User: The target is the PTS system fructose-specific EIIABC component.

Target sequence: MLDEKNVFLNVEIDTKNDVLKFLAKKAVENGIAKNEEGVFKDLLARETDYSTGIQDGFAIPHAKSSNVIKPSIFYITTKKELKWETLDGSKVRYIFSLMVPEQNENNVHLMMLSKLATCLMEDDFKKEIISSEDKNSLIKYISKKMEEE

Starting binder: MPRIEVDESLPEEVQRKARRAAEKVAEKSAELLKEADRVVVEFHDEKGKMYSADAFFYDDEGFQVAVFRLILMGKDAIAKFRHSSGKEQFLDVR

Folding the sequences together gives this model.
Amino acid sequence: MLDEKNVFLNVEIDTKNDVLKFLAKKAVENGIAKNEEGVFKDLLARETDYSTGIQDGFAIPHAKSSNVIKPSIFYITTKKELKWETLDGSKVRYIFSLMVPEQNENNVHLMMLSKLATCLMEDDFKKEIISSEDKNSLIKYISKKMEEE
Amino acid sequence: MPRIEVDESLPEEVQRKARRAAEKVAEKSAELLKEADRVVVEFHDEKGKMYSADAFFYDDEGFQVAVFRLILMGKDAIAKFRHSSGKEQFLDVR
């Protein structure tokens, strides 16, 4: 589920909007989307509706977008804590992003978001994510947890 | 629309969100829940500001016809159909 090319650790990005721009750029570079500005605007529109910052340093910027070719998940960590409206007032460092084609309105979008949200309710999942500095270990762990019932 | 009973031990804001989510489940799964007369929403788990609850749907004879797991995260709400056979159905119930 989590592709190695969609994982970026300790990136030097200072703002929420620059994270969304980075995600849009990588989505096009990685063949997931066809219009960088369009993806950015779709992520920003979703974020502006109500913030995707949740708790414990996590945020889940996501969009259902006509600019997205195939469903994907990204994982990004930043060197600095980011100002991002969250449910608990925490600043954000750990970002999962979900991008889904607009015409893909079946259960895949909701399944992926549901599994991610379930994982983020687990203290052990969050502790493992926060403590890990190894990209391969992170990918294996996250993929395993998101494939569980 | 089935009669909705929500766990009163939940914070009032969460009770309101859970009630709305259960109403949306009933609307979006109306055919599956055609026989439902009453739904009981019970607390399942809480981690910080994230909540999960179980919405148990019963017919007018008291038999359980469906269960959905509700995940409440800020303004987001997702319902997962829980079936013993492993069949899954997901609904946006914001």

All structures and binding effects discussed here are computed, and would take experiments to confirm. What does the binder mutation F90Y do in the first trial?

Model: F90Y is favored by the calculation and becomes part of the parent sequence. Both Phe90 and Tyr90 rest against the target's helical residues Leu110, Met111 and Ser114. Tyrosine keeps the aromatic ring and adds a hydroxyl, but the unchanged contacts in this comparison don't explain the gain.

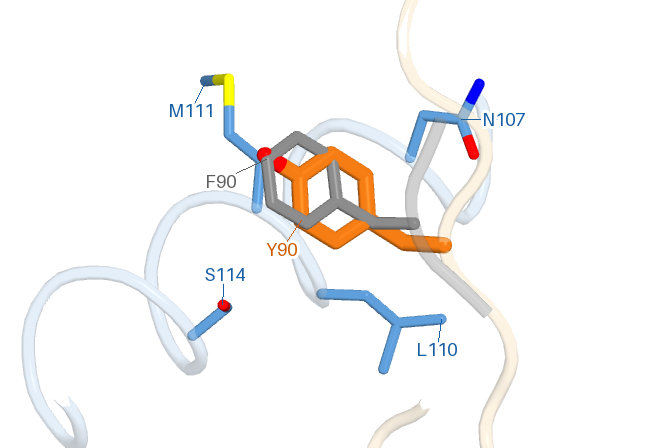
F90Y, with the old side chain in gray, the new one in orange, and target residues Asn107, Leu110, Met111 and Ser114 in blue. Here and below, any dashes link polar atoms that lie close in one sampled model; the description keeps to bonds found in a majority of the models.

User: What about R94Y, at the binder's C-terminus?

Model: R94Y ranks lower, so arginine stays. Arg94 lies against target Tyr50, though near the like charge of target Arg46. Tyrosine finds no lasting contact, and binder Met50 loses touch with target Ala117. The lost packing may outweigh any relief from repulsion.

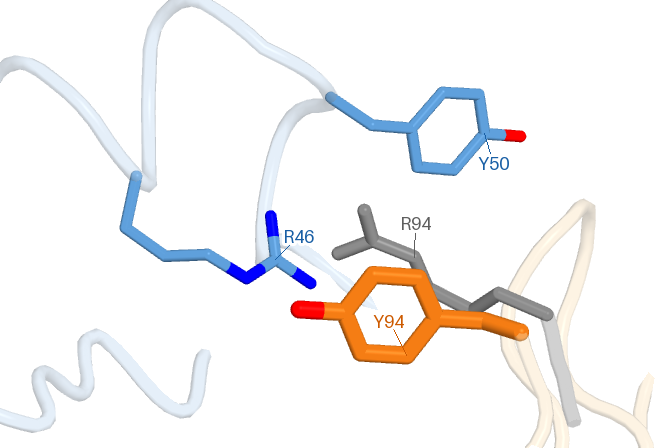
R94Y beside target Arg46 and Tyr50.

User: How does K75T fare?

Model: K75T is predicted to be tolerated, ranking about level with the parent sequence, and is not carried forward. Lysine and threonine both lean on target Tyr50 from this binder loop, which suggests that the contact needs neither a long side chain nor a positive charge.

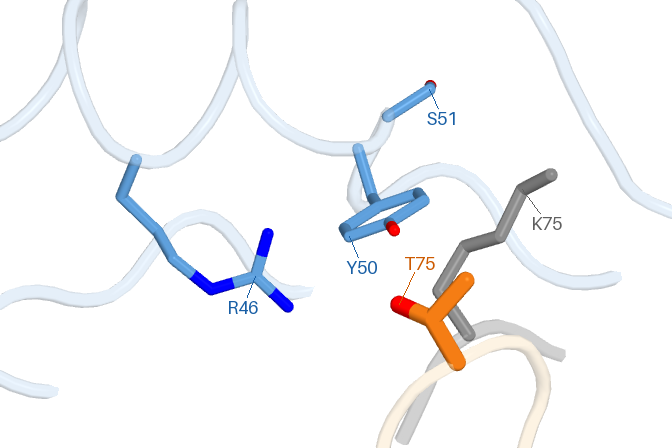
K75T with target Arg46, Tyr50 and Ser51.

User: And E46Q, in the binder's second strand?

Model: E46Q ranks far higher and is kept. Either side chain only grazes target Met121, so direct contacts don't account for the change. Removing a negative charge may suit a site with acidic residues such as target Asp123, but that is an inference.

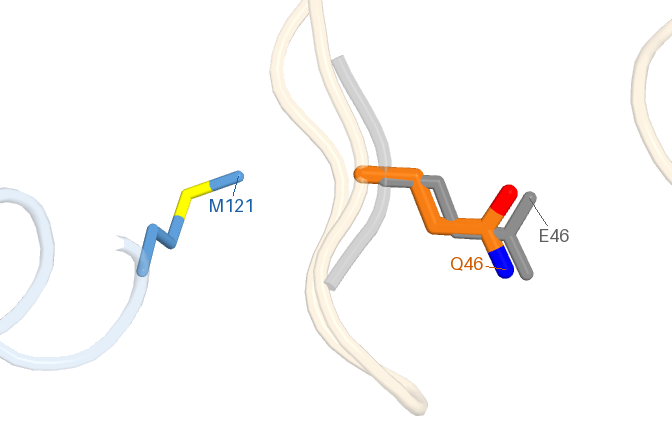
E46Q near target Met121.

User: What happens with D76T?

Model: D76T is expected to help, and it joins the parent sequence. Asp76, on the binder's fifth strand, forms a salt bridge with target Arg46 and both touches and hydrogen-bonds to target Tyr50. Threonine merely brushes them. Meanwhile, binder Arg94 gains a salt bridge to target Asp49, and binder Met73 loses target Ile60. The new ion pair may compensate for these losses.

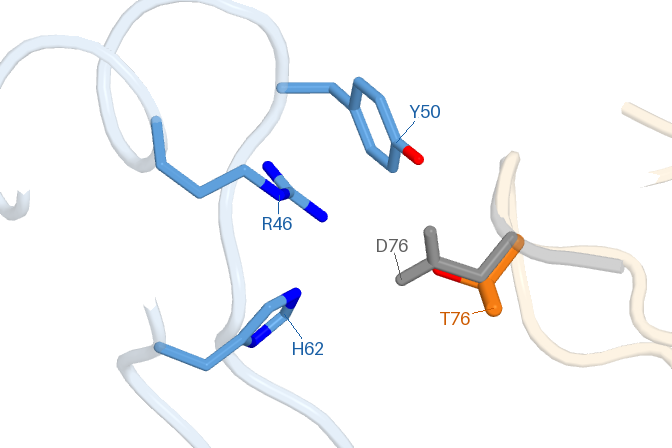
D76T with target Arg46, Tyr50 and His62.

User: How does K49N compare?

Model: K49N is strongly disfavored and is dropped. In the parent sequence, the loop residue Lys49 makes a backbone hydrogen bond with target Gln55 and rests against target Leu87. The variant cannot be placed reliably on the target, so its contacts are unknown. Asparagine may be too short and polar to reproduce that packing.

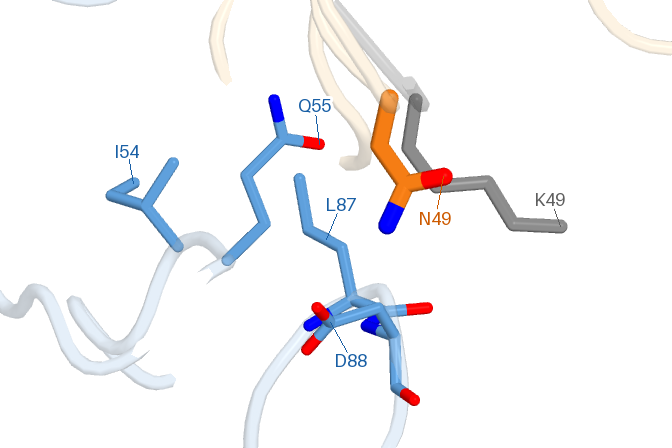
K49N laid onto the earlier design's pose, with target Ile54, Gln55, Leu87 and Asp88.

User: What does M73R do?

Model: M73R is predicted to weaken binding sharply, so methionine remains. From the binder's fourth strand, Met73 meets target Ile54 and Ala117. The arginine variant has no dependable binding arrangement, plausibly because a charged group is costly to bury against this nonpolar patch.

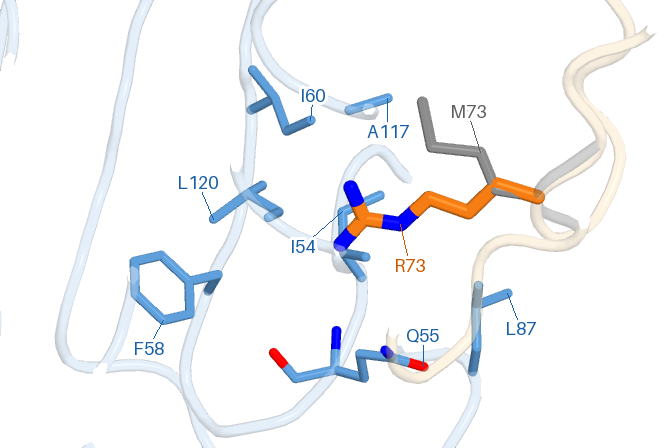
M73R laid onto the earlier design's pose, with target residues including Ile54, Ile60, Ala117 and Leu120.

User: What is the outcome for K47I?

Model: K47I ranks far lower and is set aside. Lys47, on the binder's second strand, has a backbone hydrogen bond with target Gln55 and touches target Met121. Isoleucine contacts target Ile54, Leu120, Met121 and Lys126, but the backbone bonds to Gln55 from binder positions 47 and 49 give way to one from Gly48. Binder Met50 and Ile71 also lose target Gln55 and Ser114, respectively. The broader packing seems to come with a shifted loop.

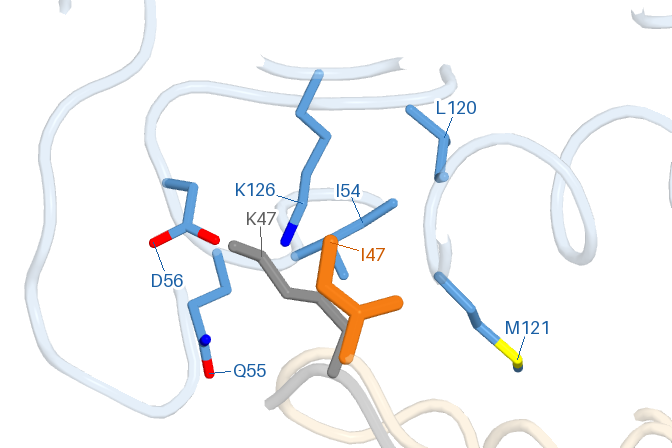
K47I, with the old binder laid onto the new pose, near target Ile54, Gln55, Leu120, Met121 and Lys126.

User: And K47H at the same position?

Model: K47H is predicted to be very damaging, leaving the parent sequence unchanged. No trustworthy complex emerges to explain why. A short, rigid ring may be unable to follow lysine's path beside target Gln55 and Met121.

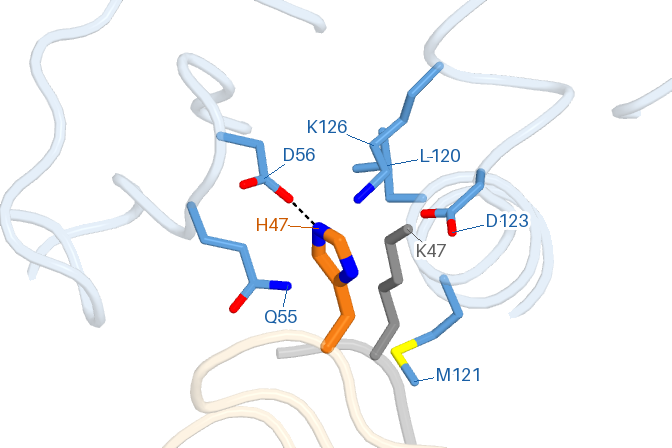
K47H with target residues including Gln55, Met121 and Asp123.

User: How about K75F?

Model: The calculation heavily disfavors K75F, and it is discarded. Binder Lys75 lies against target Tyr50, whereas the variant's placement is uncertain. Since threonine is tolerated here, the bulky hydrophobic ring is a likelier cause than the missing charge.

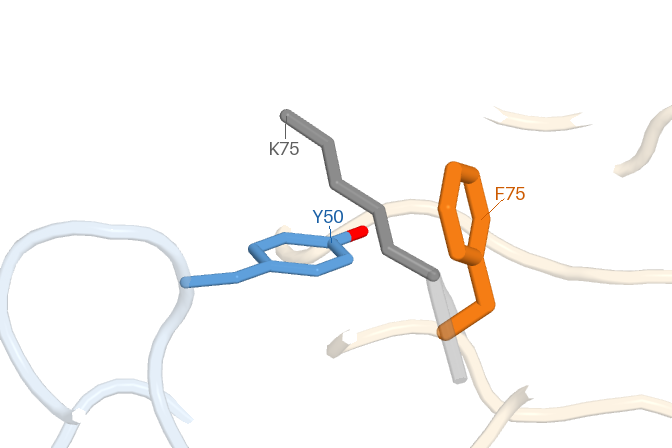
K75F beside target Tyr50.

User: What does Y90F do in the current parent sequence?

Model: Y90F ranks lower, so tyrosine is retained. Both rings cover target Leu110, Met111 and Ser114, but in this parent sequence Tyr90 also makes a backbone hydrogen bond with target Asn107, which phenylalanine lacks. That points to a role for the hydroxyl and agrees with the first trial.

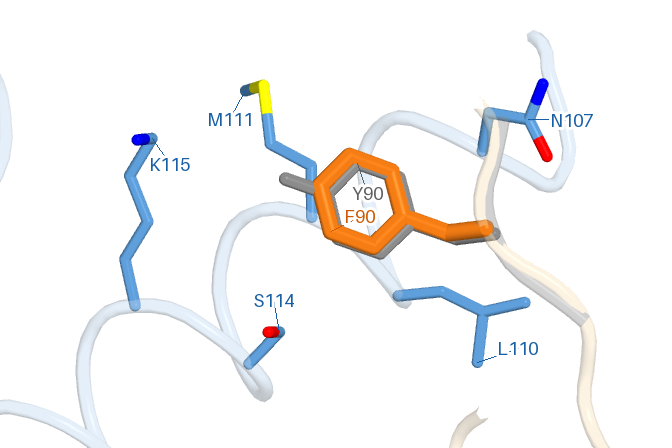
Y90F with target Asn107, Leu110, Met111, Ser114 and Lys115.

User: What comes of T76W?

Model: T76W is expected to hurt considerably and is not adopted. Where threonine skims target Arg46 and Tyr50, tryptophan presses against target Tyr50, Ile54, Ile60 and His62. Binder Lys49 picks up target Asp88, but binder Asp45, Ile71 and Ile78 lose target Met121, Ser114 and Leu110, respectively. The large ring may lever the binder away from that helical surface.

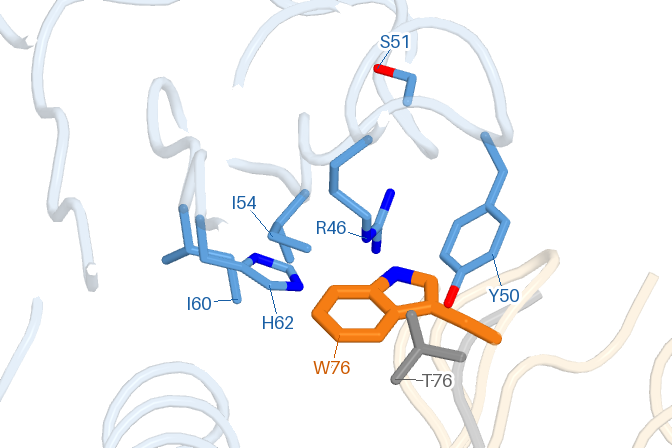
T76W with target residues including Tyr50, Ile54, Ile60 and His62.

User: Where does Y90L rank?

Model: Y90L ranks far lower than the parent sequence, which keeps Tyr90. The variant has no reliably modelled complex. Leucine lacks both the flat ring that spans target Leu110, Met111 and Ser114 and the hydroxyl that may reach target Asn107. Phenylalanine's milder penalty suggests that the ring itself matters.

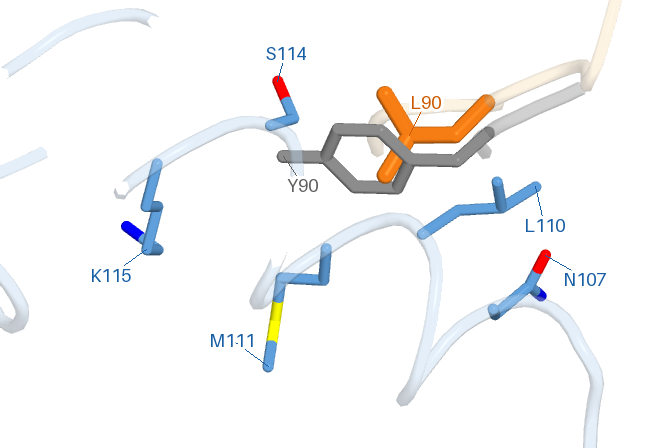
Y90L with target Asn107, Leu110, Met111, Ser114 and Lys115.

User: What about K47M?

Model: K47M is predicted to weaken binding greatly and is rejected. Methionine spreads across target Ile54, Gln55, Phe58, Leu120, Met121 and Lys126, while binder Met73 gains target Leu113 and binder Lys75 gains target Asp49. Yet, as with isoleucine, backbone bonding to target Gln55 moves from binder positions 47 and 49 to Gly48, and binder Met50 and Ile71 lose the same contacts. All three replacements remove lysine's positive charge, which may help position this segment near target Asp123, its salt-bridge partner in the starting design.

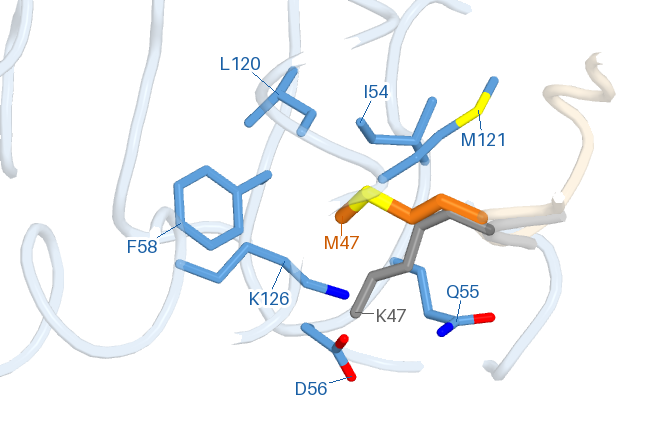
K47M, with the old binder laid onto the new pose, near target Ile54, Gln55, Phe58, Leu120, Met121 and Lys126.

User: How does I78V turn out?

Model: I78V is strongly disfavored, so isoleucine stays. From the binder's fifth strand, Ile78 reaches target Leu110, Leu113 and Ser114, while valine, one carbon smaller, misses Leu110. Binder Lys49 gains target Asp88, but binder Tyr90 loses its bond to target Asn107, and binder Asp45 and Ile71 part from target Met121 and Ser114. A small packing gap may thus alter how the whole sheet sits.

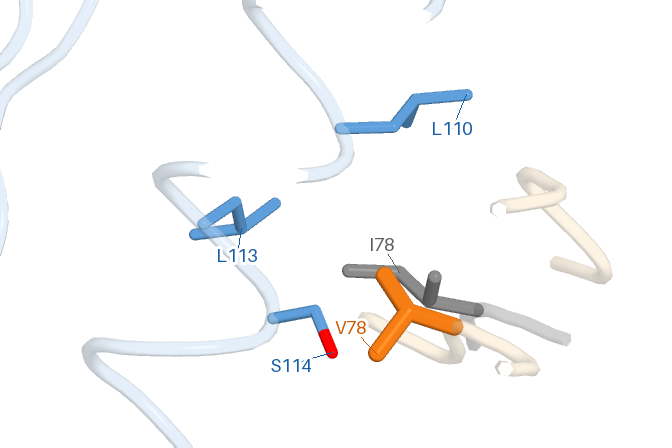
I78V with target Leu110, Leu113 and Ser114.

User: And K49I?

Model: K49I is expected to hurt badly and is left out. As with asparagine, the binder's position is too uncertain to read contacts from. With both a polar and a nonpolar replacement disfavored, lysine's reach, flexibility or charge may be what suits this spot by target Gln55 and Leu87.

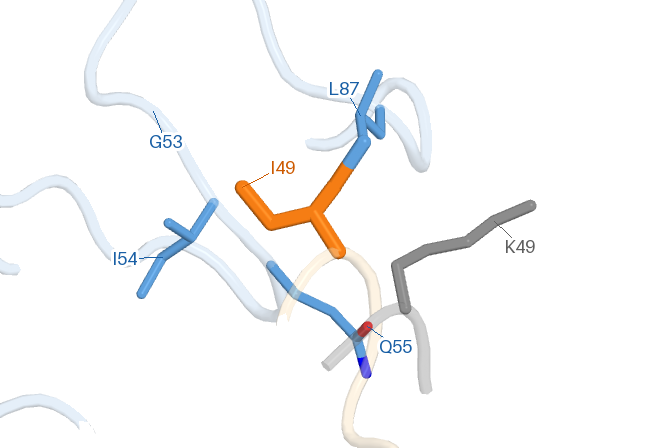
K49I with target Gly53, Ile54, Gln55 and Leu87.

User: What is the effect of L91F?

Model: L91F is predicted to be advantageous and enters the parent sequence. On the binder's sixth strand, either residue makes only glancing contact with target Leu110. Binder Ile71, however, trades target Ser114 for Thr118, so the benefit may be indirect, through an adjustment of the sheet against the helix.

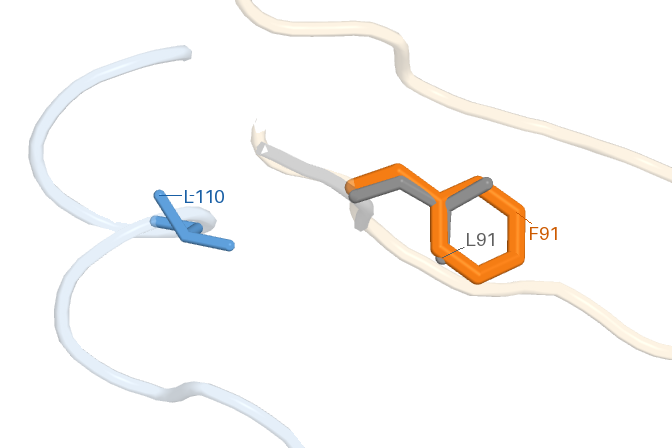
L91F near target Leu110.

User: Which design ranks highest overall?

Model: The one carrying E46Q/D76T/F90Y/L91F, which ranks far above the start and has a confidently predicted interface.

Final binder: MPRIEVDESLPEEVQRKARRAAEKVAEKSAELLKEADRVVVEFHDQKGKMYSADAFFYDDEGFQVAVFRLILMGKTAIAKFRHSSGKEQYFDVR

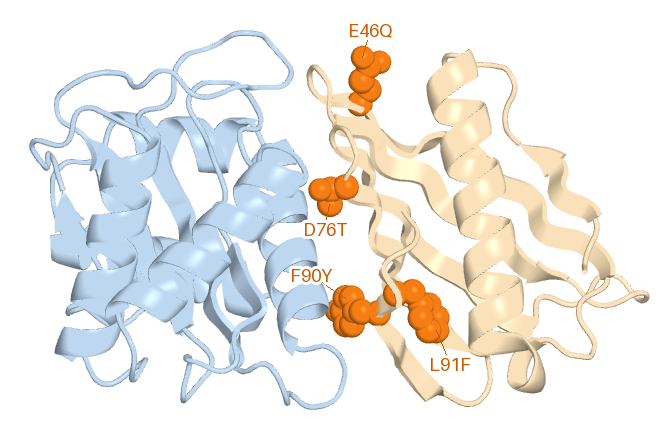
The whole final complex, with the target in pale blue, the binder in pale orange, and side chains that differ from the start as orange spheres.

User: What does this target want from a binder?

Model: The predictions favor well-fitted packing along the target's helical surface from Leu110 to Met121. On the binder, that means an aromatic ring at 90, preferably tyrosine, isoleucine over valine at 78, and nonpolar methionine at 73, supported by Met50 and Ile71. They also favor lysines at binder positions 47 and 49, with their backbone bonds to target Gln55, and arginine at 94, beside target Asp49 and Tyr50. At the binder's lightly touching positions, they prefer glutamine at 46, threonine at 76 and phenylalanine at 91.

The changes to avoid, by the same predictions, are arginine at 73, bulky rings at 75 or 76, smaller side chains at 78 or 90, and replacing Lys47, Lys49 or Arg94. Extra hydrophobic contact at 47 or 76 does not appear to pay when it displaces interactions elsewhere.